# Antibody variants against a *Rhodococcus* BON domain-containing protein

The target was a BON domain-containing protein from *Rhodococcus*.

Target sequence (residues unprefixed): MEFESRLPQYVVAHIRRVFAEDPRTSELGVRVSIRGETVHLSGEVSTQHRKHELESIVAEIYPDVQVHNDIHVVSSAEPQPECEDLT

Starting Fv (heavy chain H:, light chain L:, each numbered sequentially): VH: EVQLVESGAEVKKPGASVKVSCKASGYTFTKYHMHWVRQAPGQRLEWMGWILPQIGLTKYSQKFQDRVTITRDTSASTAYMELSSLRSEDTAIYYCARLVSLGRYSSGGYGSSYLDYWGQGTLVTVSS VL: QSALTQPASVSGSPGQSITISCTGTSSDIGNNNRISWFQQHPGKAPKLMLYDVSKRPSGVSSRFSGSKSGNTASLTISGLQAEDEADYYCSSHGGFGDVVFGGGTKLTVL

A model of the two together, with the target as the first chain:
């Protein structure tokens, strides 16, 4: 239905396509969801720079949308605590 | 200086298509969304859609989405709006307009969005 | 998301102040500050007069001011001049870039 093309799923699909096609953001494991006019990003990336790049790409597409960036950075600079061996 | 120069007036028959161009100069064409807005004689401004030229992504008004196609040629700094299956009620002036958007603090200000520069308008007349 | 409501016409004499209203929903106006005003003379493209409710672009006279209360945005023109005679449109920008325009107001300077 033409009316349904404005649903949040359509916006998520566009963002996912851009993430998959942009050289800056071809990382796996980043998830996108939308609630109202807020885009939620989650998942894991290797650097803080990459986390900011994903947020910036959303803002380039939809400059007026709110972005809630819950992506976790797993950096080589982080120490390896003993409790991580539980995984 | 920023300029948006549109193609010349067109006369079309019902059922035809029209493609209006909007050539941008004086700024980085790919960094700003381009909107298309039309105005029938004596009527209000009517939003048709936008394109982000960097990636070619579009969003269309529900009213026009089955008949409008917005495209661009980045090497020519030009946006295009094509309207198909023309009817007499499609007689209007068609404008392109540049969106300025100042997002979060990375742009050095509060968020804002507005259409600052407009093309001169293209009259499309649909008549038998 | 319906159209924004403006009066069809307003009039004033040179030197007076006039106000044009623009009423919409809470999502279009009340909770949204991405509100612009455009001036359009006959045969010309719209010209941006105000954005973000009340901000003036460079080159726009300080006689033009804007405000918002509840679901109504307002354009005020002080020190009315003959060249202010034009059509005036408000607009609201949604979070995903959709634009909603008002129906327009014809300003007559008598």
């Amino acid at each position: 239905m033409e009316f349904e093309s404005r649903l949040p799923q359509y916006v998520v699909a566009h963002i996912r396509r851009v993430f998959a096609e942009d050289p800056r953001t071809s990382e796996l494991g980043v998830r996108v969801s939308i609630r109202g006019e807020t885009v939620h990003l989650s998942g894991e990336v290797s650097t803080q720079h990459r986390k900011h790049e994903l947020e910036s790409i959303v803002a380039e597409i939809y400059p007026d949308v709110q972005v809630h960036n819950d992506i976790h950075v797993v950096s080589s600079a982080e120490p390896q605590p003993e409790c991580e061996d539980l995984t | 200086e920023v300029q948006l120069v549109e193609s010349g007036a067109e006369v079309k028959k019902p059922g035809a298509s029209v493609k209006v161009s909007c050539k941008a100069s004086g700024y980085t064409f790919t960094k700003y969304h381009m909107h298309w807005v039309r105005q029938a004689p004596g009527q209000r401004l009517e939003w048709m859609g936008w394109i982000l030229p960097q990636i070619g992504l579009t969003k269309y008004s529900q009213k026009f989405q089955d008949r409008v196609t917005i495209t661009r040629d980045t090497s020519a700094s030009t946006a295009y709006m094509e309207l198909s299956s023309l009817r007499s009620e499609d007689t209007a002036i068609y404008y392109c307009a540049r969106l300025v958007s100042l997002g979060r603090y990375s742009s050095g200000g509060y968020g804002s969005s507005y259409l600052d520069y407009w093309g001169q308008g293209t009259l499309v007349t649909v008549s038998s | 998301q319906s159209a924004l409501t403006q009066p069809a016409s307003v009039s004033g004499s040179p030197g007076q102040s006039i106000t044009i209203s623009c009423t919409g929903t809470s999502s279009d106006i009340g909770n949204n500050n991405r509100i612009s005003w455009f001036q359009q003379h006959p045969g010309k493209a719209p010209k941006l007069m105000l954005y973000d409710v009340s901000k003036r672009p460079s080159g726009v006279s300080s006689r033009f001011s804007g405000s918002k209360s509840g679901n109504t945005a307002s354009l005020t023109i002080s020190g009315l001049q003959a060249e202010d005679e034009a059509d005036y449109y408000c607009s609201s920008h949604g979070g995903f870039g959709d634009v909603v325009f008002g129906g327009g107001t014809k300003l007559t300077v008598l």

Every structure and binding outcome described here was computed rather than measured.

## 1. H:S101T

One would expect the H:S101T variant to bind as tightly as the starting design, which remained the template, the best design so far. In CDR-H3, serine and threonine both rested against target Pro63, so the extra methyl group apparently added little.

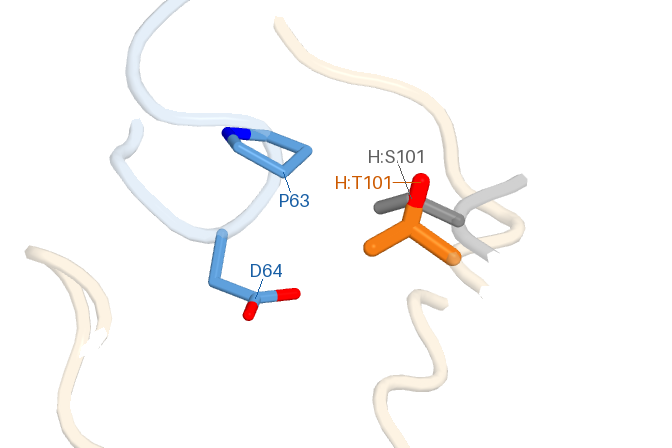
H:S101T beside Pro63 and Asp64, with the old side chain gray, the new one orange and target residues blue. The close-ups each come from a single predicted structure, whose polar contacts are dashed; only those that persist from model to model count as bonds in the text.

## 2. H:R104K

With H:R104K, predicted binding stayed where it was, and the template stood. The CDR-H3 arginine had only grazed Val67, and lysine, also positively charged, only grazed Ala59.

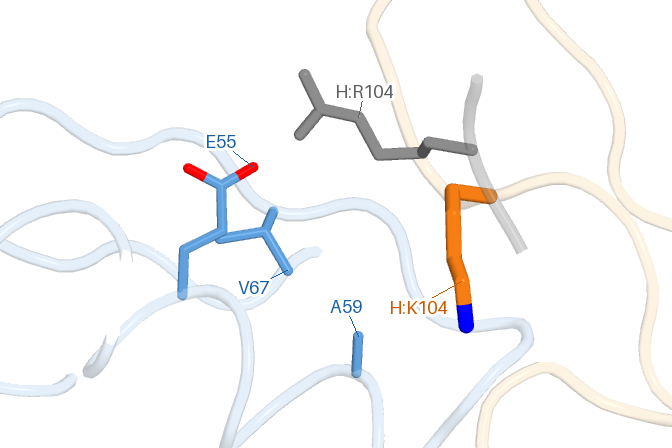
H:R104K with target Glu55, Ala59 and Val67.

## 3. L:D98A

Incorporating L:D98A did not alter predicted affinity, and it was not kept. Neither residue at this CDR-L3 position touched the target consistently, yet the pose moved. L:Gly95 lost its hydrogen bonds to Glu37 and Val65, while new heavy-chain contacts with Pro63 and His52 may have compensated.

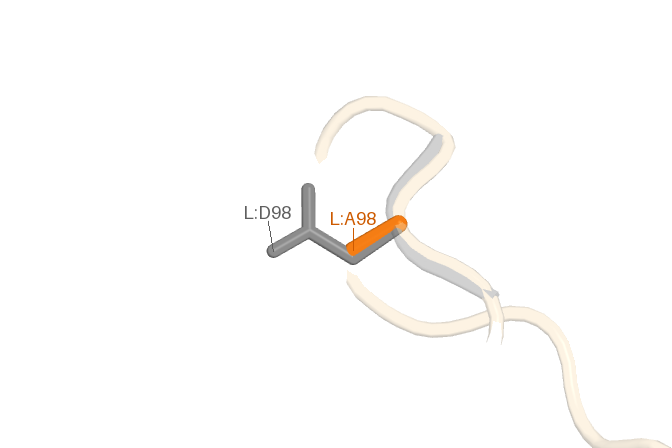
L:D98A, with the old binder laid onto the new pose and no target residue near enough to draw.

## 4. L:D98N

L:D98N was expected to lower affinity sharply and was discarded. The variant could not be placed reliably on the target. The contacts offered no explanation, nor did loss of charge alone, since alanine had been tolerated.

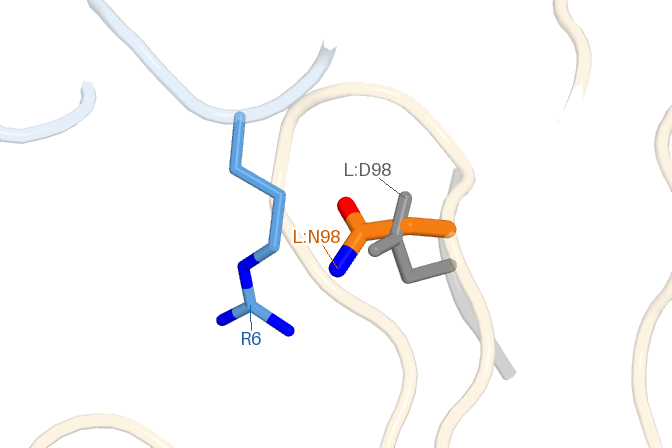
L:D98N with target Arg6.

## 5. H:L52S

Once H:L52S was made, the binder was predicted to grip far more loosely than the template, which was retained. The CDR-H2 leucine had brushed the helical residues Glu60 and Ile61; with serine, no dependable pose emerged. A larger side chain may have been needed to reach this helix.

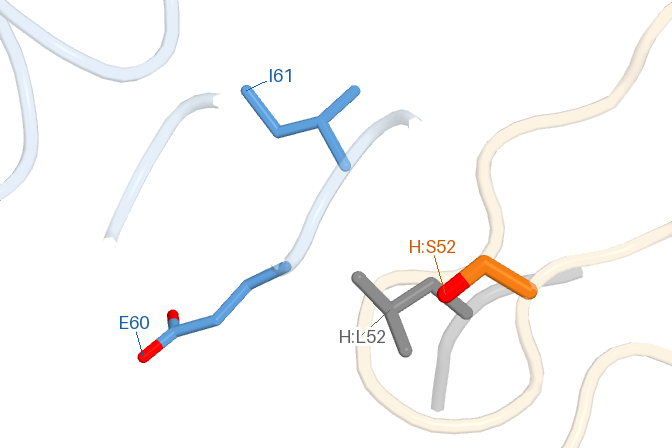
H:L52S with target Glu60 and Ile61.

## 6. H:L57H

One would expect the H:L57H variant to bind more tightly, and it became the template. The CDR-H2 leucine had leaned on His14 alone. Histidine hydrogen-bonded to His14 and lay against it, Val18 and Ile61, probably because a flat, polar ring suited this partly hydrophobic helical surface. H:Leu52 also settled against Glu60 and Ile61, although L:Gly95 lost its backbone bond to Val65.

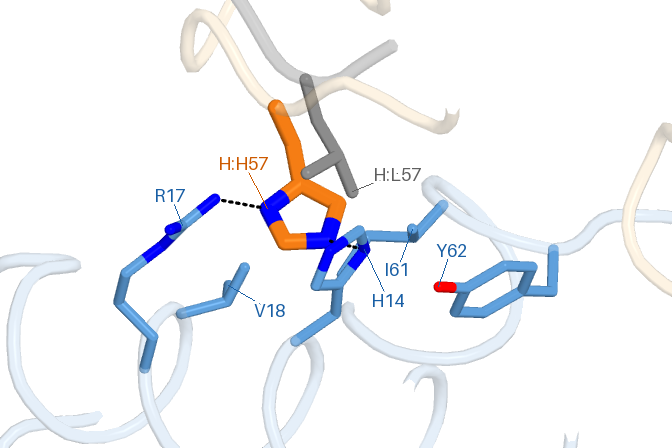
H:L57H with target His14, Val18, Ile61 and Tyr62.

## 7. L:F96Y

In the case of L:F96Y, modelled binding became much worse, and the change was dropped. Tyrosine preserved the CDR-L3 phenylalanine's contacts with Val11, Ile34, Glu37, Tyr62 and Val65 and added a hydrogen bond to the Gly36 backbone. Elsewhere, L:Asp98 gained a salt bridge with Arg6 and H:His57 left Ile61. These contacts did not explain so large a decline, though burying a hydroxyl in a mostly hydrophobic pocket may have been costly.

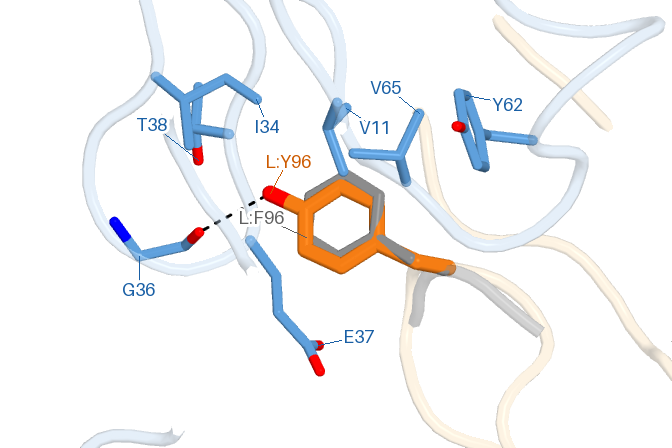
L:F96Y with target Val11, Ile34, Gly36, Tyr62 and Val65.

## 8. L:G94L

Incorporating L:G94L reduced predicted affinity, so the template stood. The CDR-L3 glycine had lightly touched Glu37 and Asp64, whereas leucine met Phe3 and Arg6, its backbone hydrogen-bonding to the latter. The binder shifted, pulling H:His57 off His14 and Ile61 and breaking the H:Ser113 bond to Asp64. The contacts gained apparently did not repay these losses.

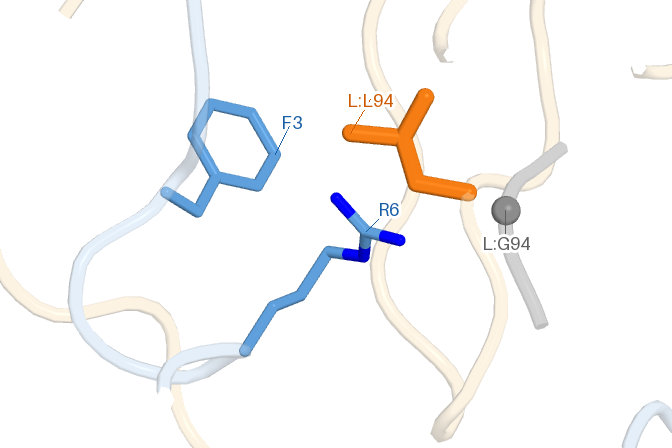
L:G94L with target Phe3 and Arg6.

## 9. H:G103W

H:G103W was expected to weaken binding greatly and was rejected. The CDR-H3 glycine had just reached Pro63, and the tryptophan variant had no trustworthy pose. There was probably too little room for an indole beside this target loop.

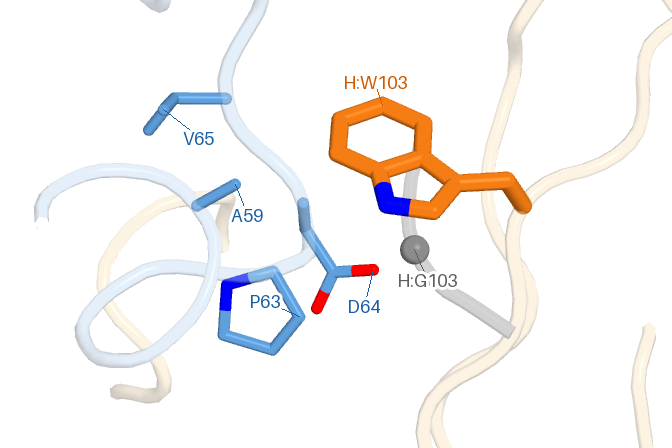
H:G103W laid onto the earlier pose, with target Ala59, Pro63, Asp64 and Val65.

## 10. H:L52Y

Once H:L52Y was made, the binder was predicted to grip more tightly, and this variant became the template. Leucine had lain against Glu60 and Ile61; tyrosine lay against Glu60 and hydrogen-bonded to it. H:Ser106 also gained a bond to Glu55. Considered alongside serine at this position, the result suggested that a hydroxyl helped when carried on a large side chain.

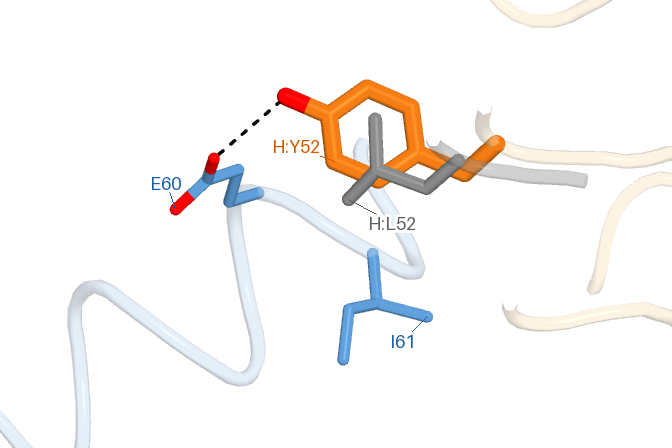
H:L52Y with target Glu60 and Ile61.

## 11. H:Y52D and H:G109E

One would expect the variant combining H:Y52D and H:G109E to bind far more weakly, and neither change was kept. Its position on the target was uncertain. Aspartate replaced Glu60's hydrogen-bonding partner with a like charge, a plausible source of repulsion. H:Gly109 in CDR-H3 had made no stable contact, but its replacement could also have contributed.

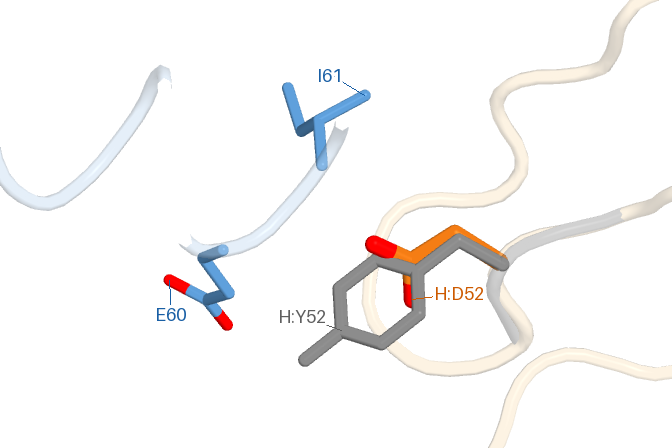
H:Y52D laid onto the earlier pose, with target Glu60 and Ile61.

## 12. H:T58Y and H:G108L

As for H:T58Y with H:G108L, predicted binding deteriorated greatly, leaving the template in place. H:Thr58 in CDR-H2 had skimmed Tyr10 and His14, and H:Gly108 in CDR-H3 had skimmed Gln66. No reliable complex was obtained. Either larger side chain might have crowded the interface or disturbed its own loop.

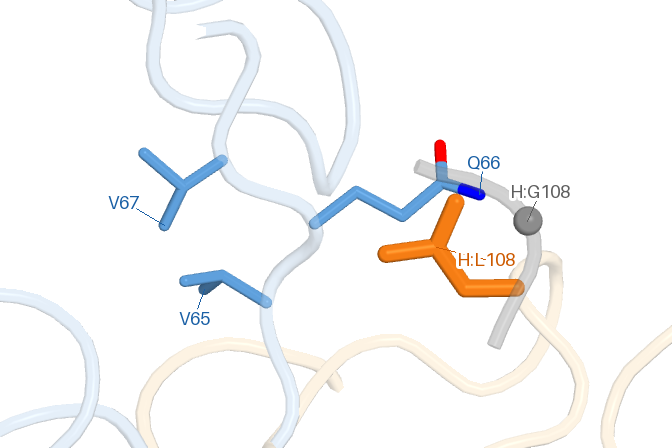
H:G108L laid onto the earlier pose, with target Val65, Gln66 and Val67.

## 13. H:G103S and L:G95T

Incorporating H:G103S and L:G95T boosted predicted affinity, and both entered the template. H:Ser103 lightly touched Ala59 as well as Pro63. Where the CDR-L3 glycine had offered Glu37 a backbone hydrogen bond, L:Thr95 hydrogen-bonded to it and nestled against both Glu37 and Val65, a fitting role for a residue bearing a hydroxyl and a methyl.

H:Tyr105 took over the Glu55 bond from H:Ser106 and reached Val67, and H:Trp50 met Ile61, while L:Arg34 lost its salt bridge with Glu37. Neither change was tested alone, so the gain belonged to the pair.

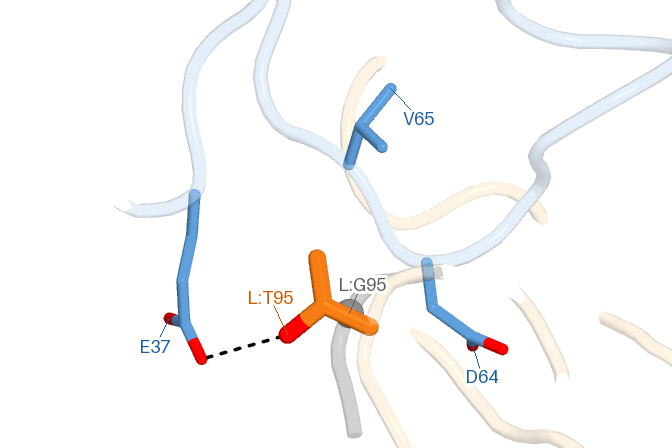
L:G95T with target Glu37, Asp64 and Val65.

## 14. H:Y105F

H:Y105F was expected to lower affinity substantially and was not adopted. The CDR-H3 tyrosine had covered Glu55, Ala59 and Val67 while hydrogen-bonding to Glu55. Phenylalanine, which lacks only the hydroxyl, gave no convincing pose, suggesting that this bond helped anchor the loop.

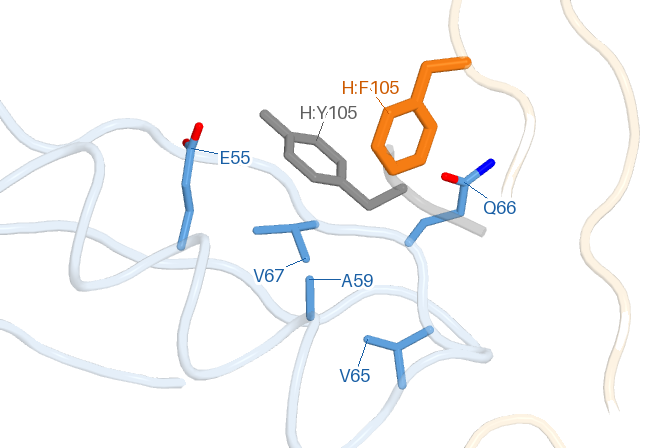
H:Y105F laid onto the earlier pose, with target Glu55, Ala59 and Val67.

## 15. H:S103L

Once H:S103L was made, the predicted grip became far looser, so serine stayed. It had made only glancing contact with Ala59 and Pro63, and leucine left the binding mode unresolved. As with tryptophan, the space seemed too narrow for a bulky residue.

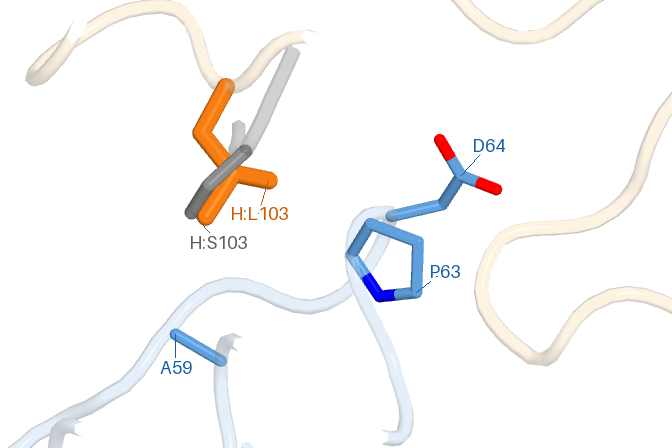
H:S103L laid onto the earlier pose, with target Ala59, Pro63 and Asp64.

## 16. H:H57Y and H:S113G

One would expect the variant with H:H57Y and H:S113G to bind much more weakly, and it was set aside. In the template, H:His57 now hydrogen-bonded to Tyr62. Tyrosine kept that bond and the contacts with His14 and Ile61, and leaned on Tyr62, but lost Val18. Glycine in CDR-H3 removed the serine's bond to Asp64, and H:Tyr52 lost touch with Ile61. Either change could have been responsible.

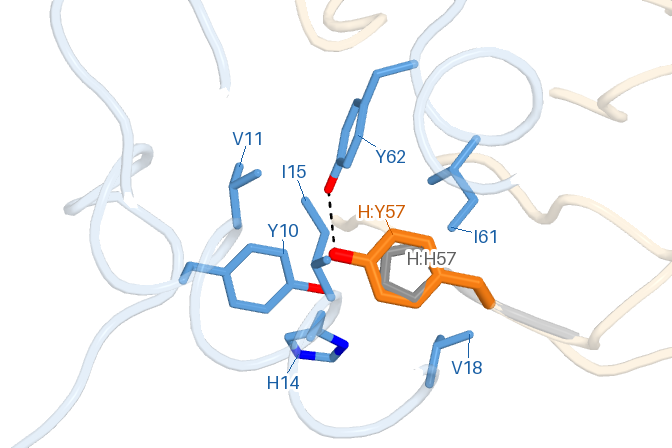
H:H57Y with target His14, Val18, Ile61 and Tyr62.

## 17. H:I55Y and L:F96L

With H:I55Y and L:F96L together, computed binding worsened, and the template was retained. The CDR-H2 tyrosine kept isoleucine's contacts with Val18 and Ile61 and added hydrogen bonds to Asp22 and Arg24. L:Leu96 kept Val11 and Tyr62 but traded Ile34 and Val65 for Leu7 and Pro8. The pose shifted, drawing H:Trp50 and H:His57 off Ile61 and breaking the latter's bond to Tyr62. This disruption may have outweighed the new bonds, though it could not be assigned to one change.

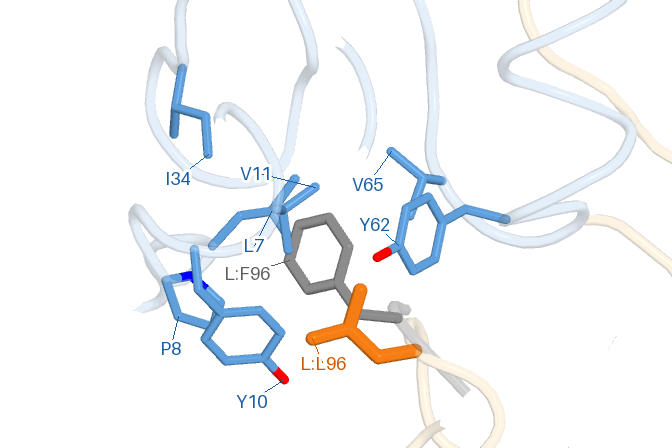
L:F96L with target Leu7, Pro8, Val11, Ile34, Tyr62 and Val65.

## 18. H:K59V

Incorporating H:K59V left predicted affinity essentially unaltered, and it was not carried forward. The CDR-H2 lysine had scarcely reached Val11. Valine rested against Tyr62, as H:His57 now also did, without evident benefit.

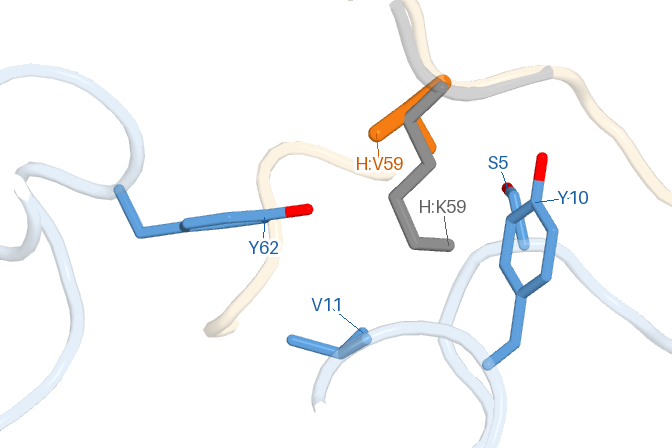
H:K59V with target Val11 and Tyr62.

## The best design and the target's preferences

The best design came from step 13 and carried H:L57H, H:L52Y, H:G103S and L:G95T. It was predicted to bind far better than the starting Fv, with a confidently modelled interface.

Final sequence: VH: EVQLVESGAEVKKPGASVKVSCKASGYTFTKYHMHWVRQAPGQRLEWMGWIYPQIGHTKYSQKFQDRVTITRDTSASTAYMELSSLRSEDTAIYYCARLVSLSRYSSGGYGSSYLDYWGQGTLVTVSS VL: QSALTQPASVSGSPGQSITISCTGTSSDIGNNNRISWFQQHPGKAPKLMLYDVSKRPSGVSSRFSGSKSGNTASLTISGLQAEDEADYYCSSHGTFGDVVFGGGTKLTVL

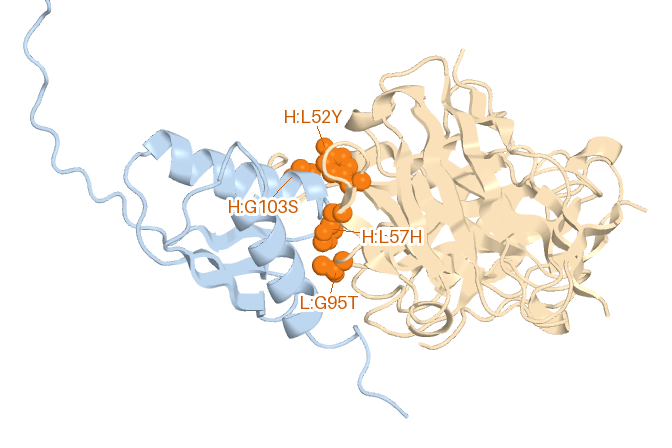
The final complex, with the target pale blue, the binder pale orange and side chains differing from the start as orange spheres.

The interface centred on target residues Glu60 to Val65. Around Ile61, the predictions favored CDR-H2 rings able to hydrogen-bond: H:Tyr52 for Glu60, and H:His57 across His14 and Val18 with a bond to Tyr62. H:His33, H:Trp50 and H:Ile55 also surrounded Ile61. The pocket of Val11, Ile34, Tyr62 and Val65 appeared best served by the nonpolar ring of L:Phe96.

The target's acidic residues were met by hydroxyls and positive charges. H:Tyr105 bonded to Glu55, L:Thr95 to Glu37, and H:Ser113 and L:Arg34 to Asp64. H:Arg104, marginal when lysine was tried, now formed a salt bridge with Glu37 and lay along Asp64 to Gln66.

The predictions favored keeping H:103 and L:94 small, H:52 large and the hydroxyl on H:Tyr105. They argued against tyrosine at L:96, asparagine at L:98 and, less certainly, an acid facing Glu60. New peripheral contacts were not favored when they came with a shift away from Ile61.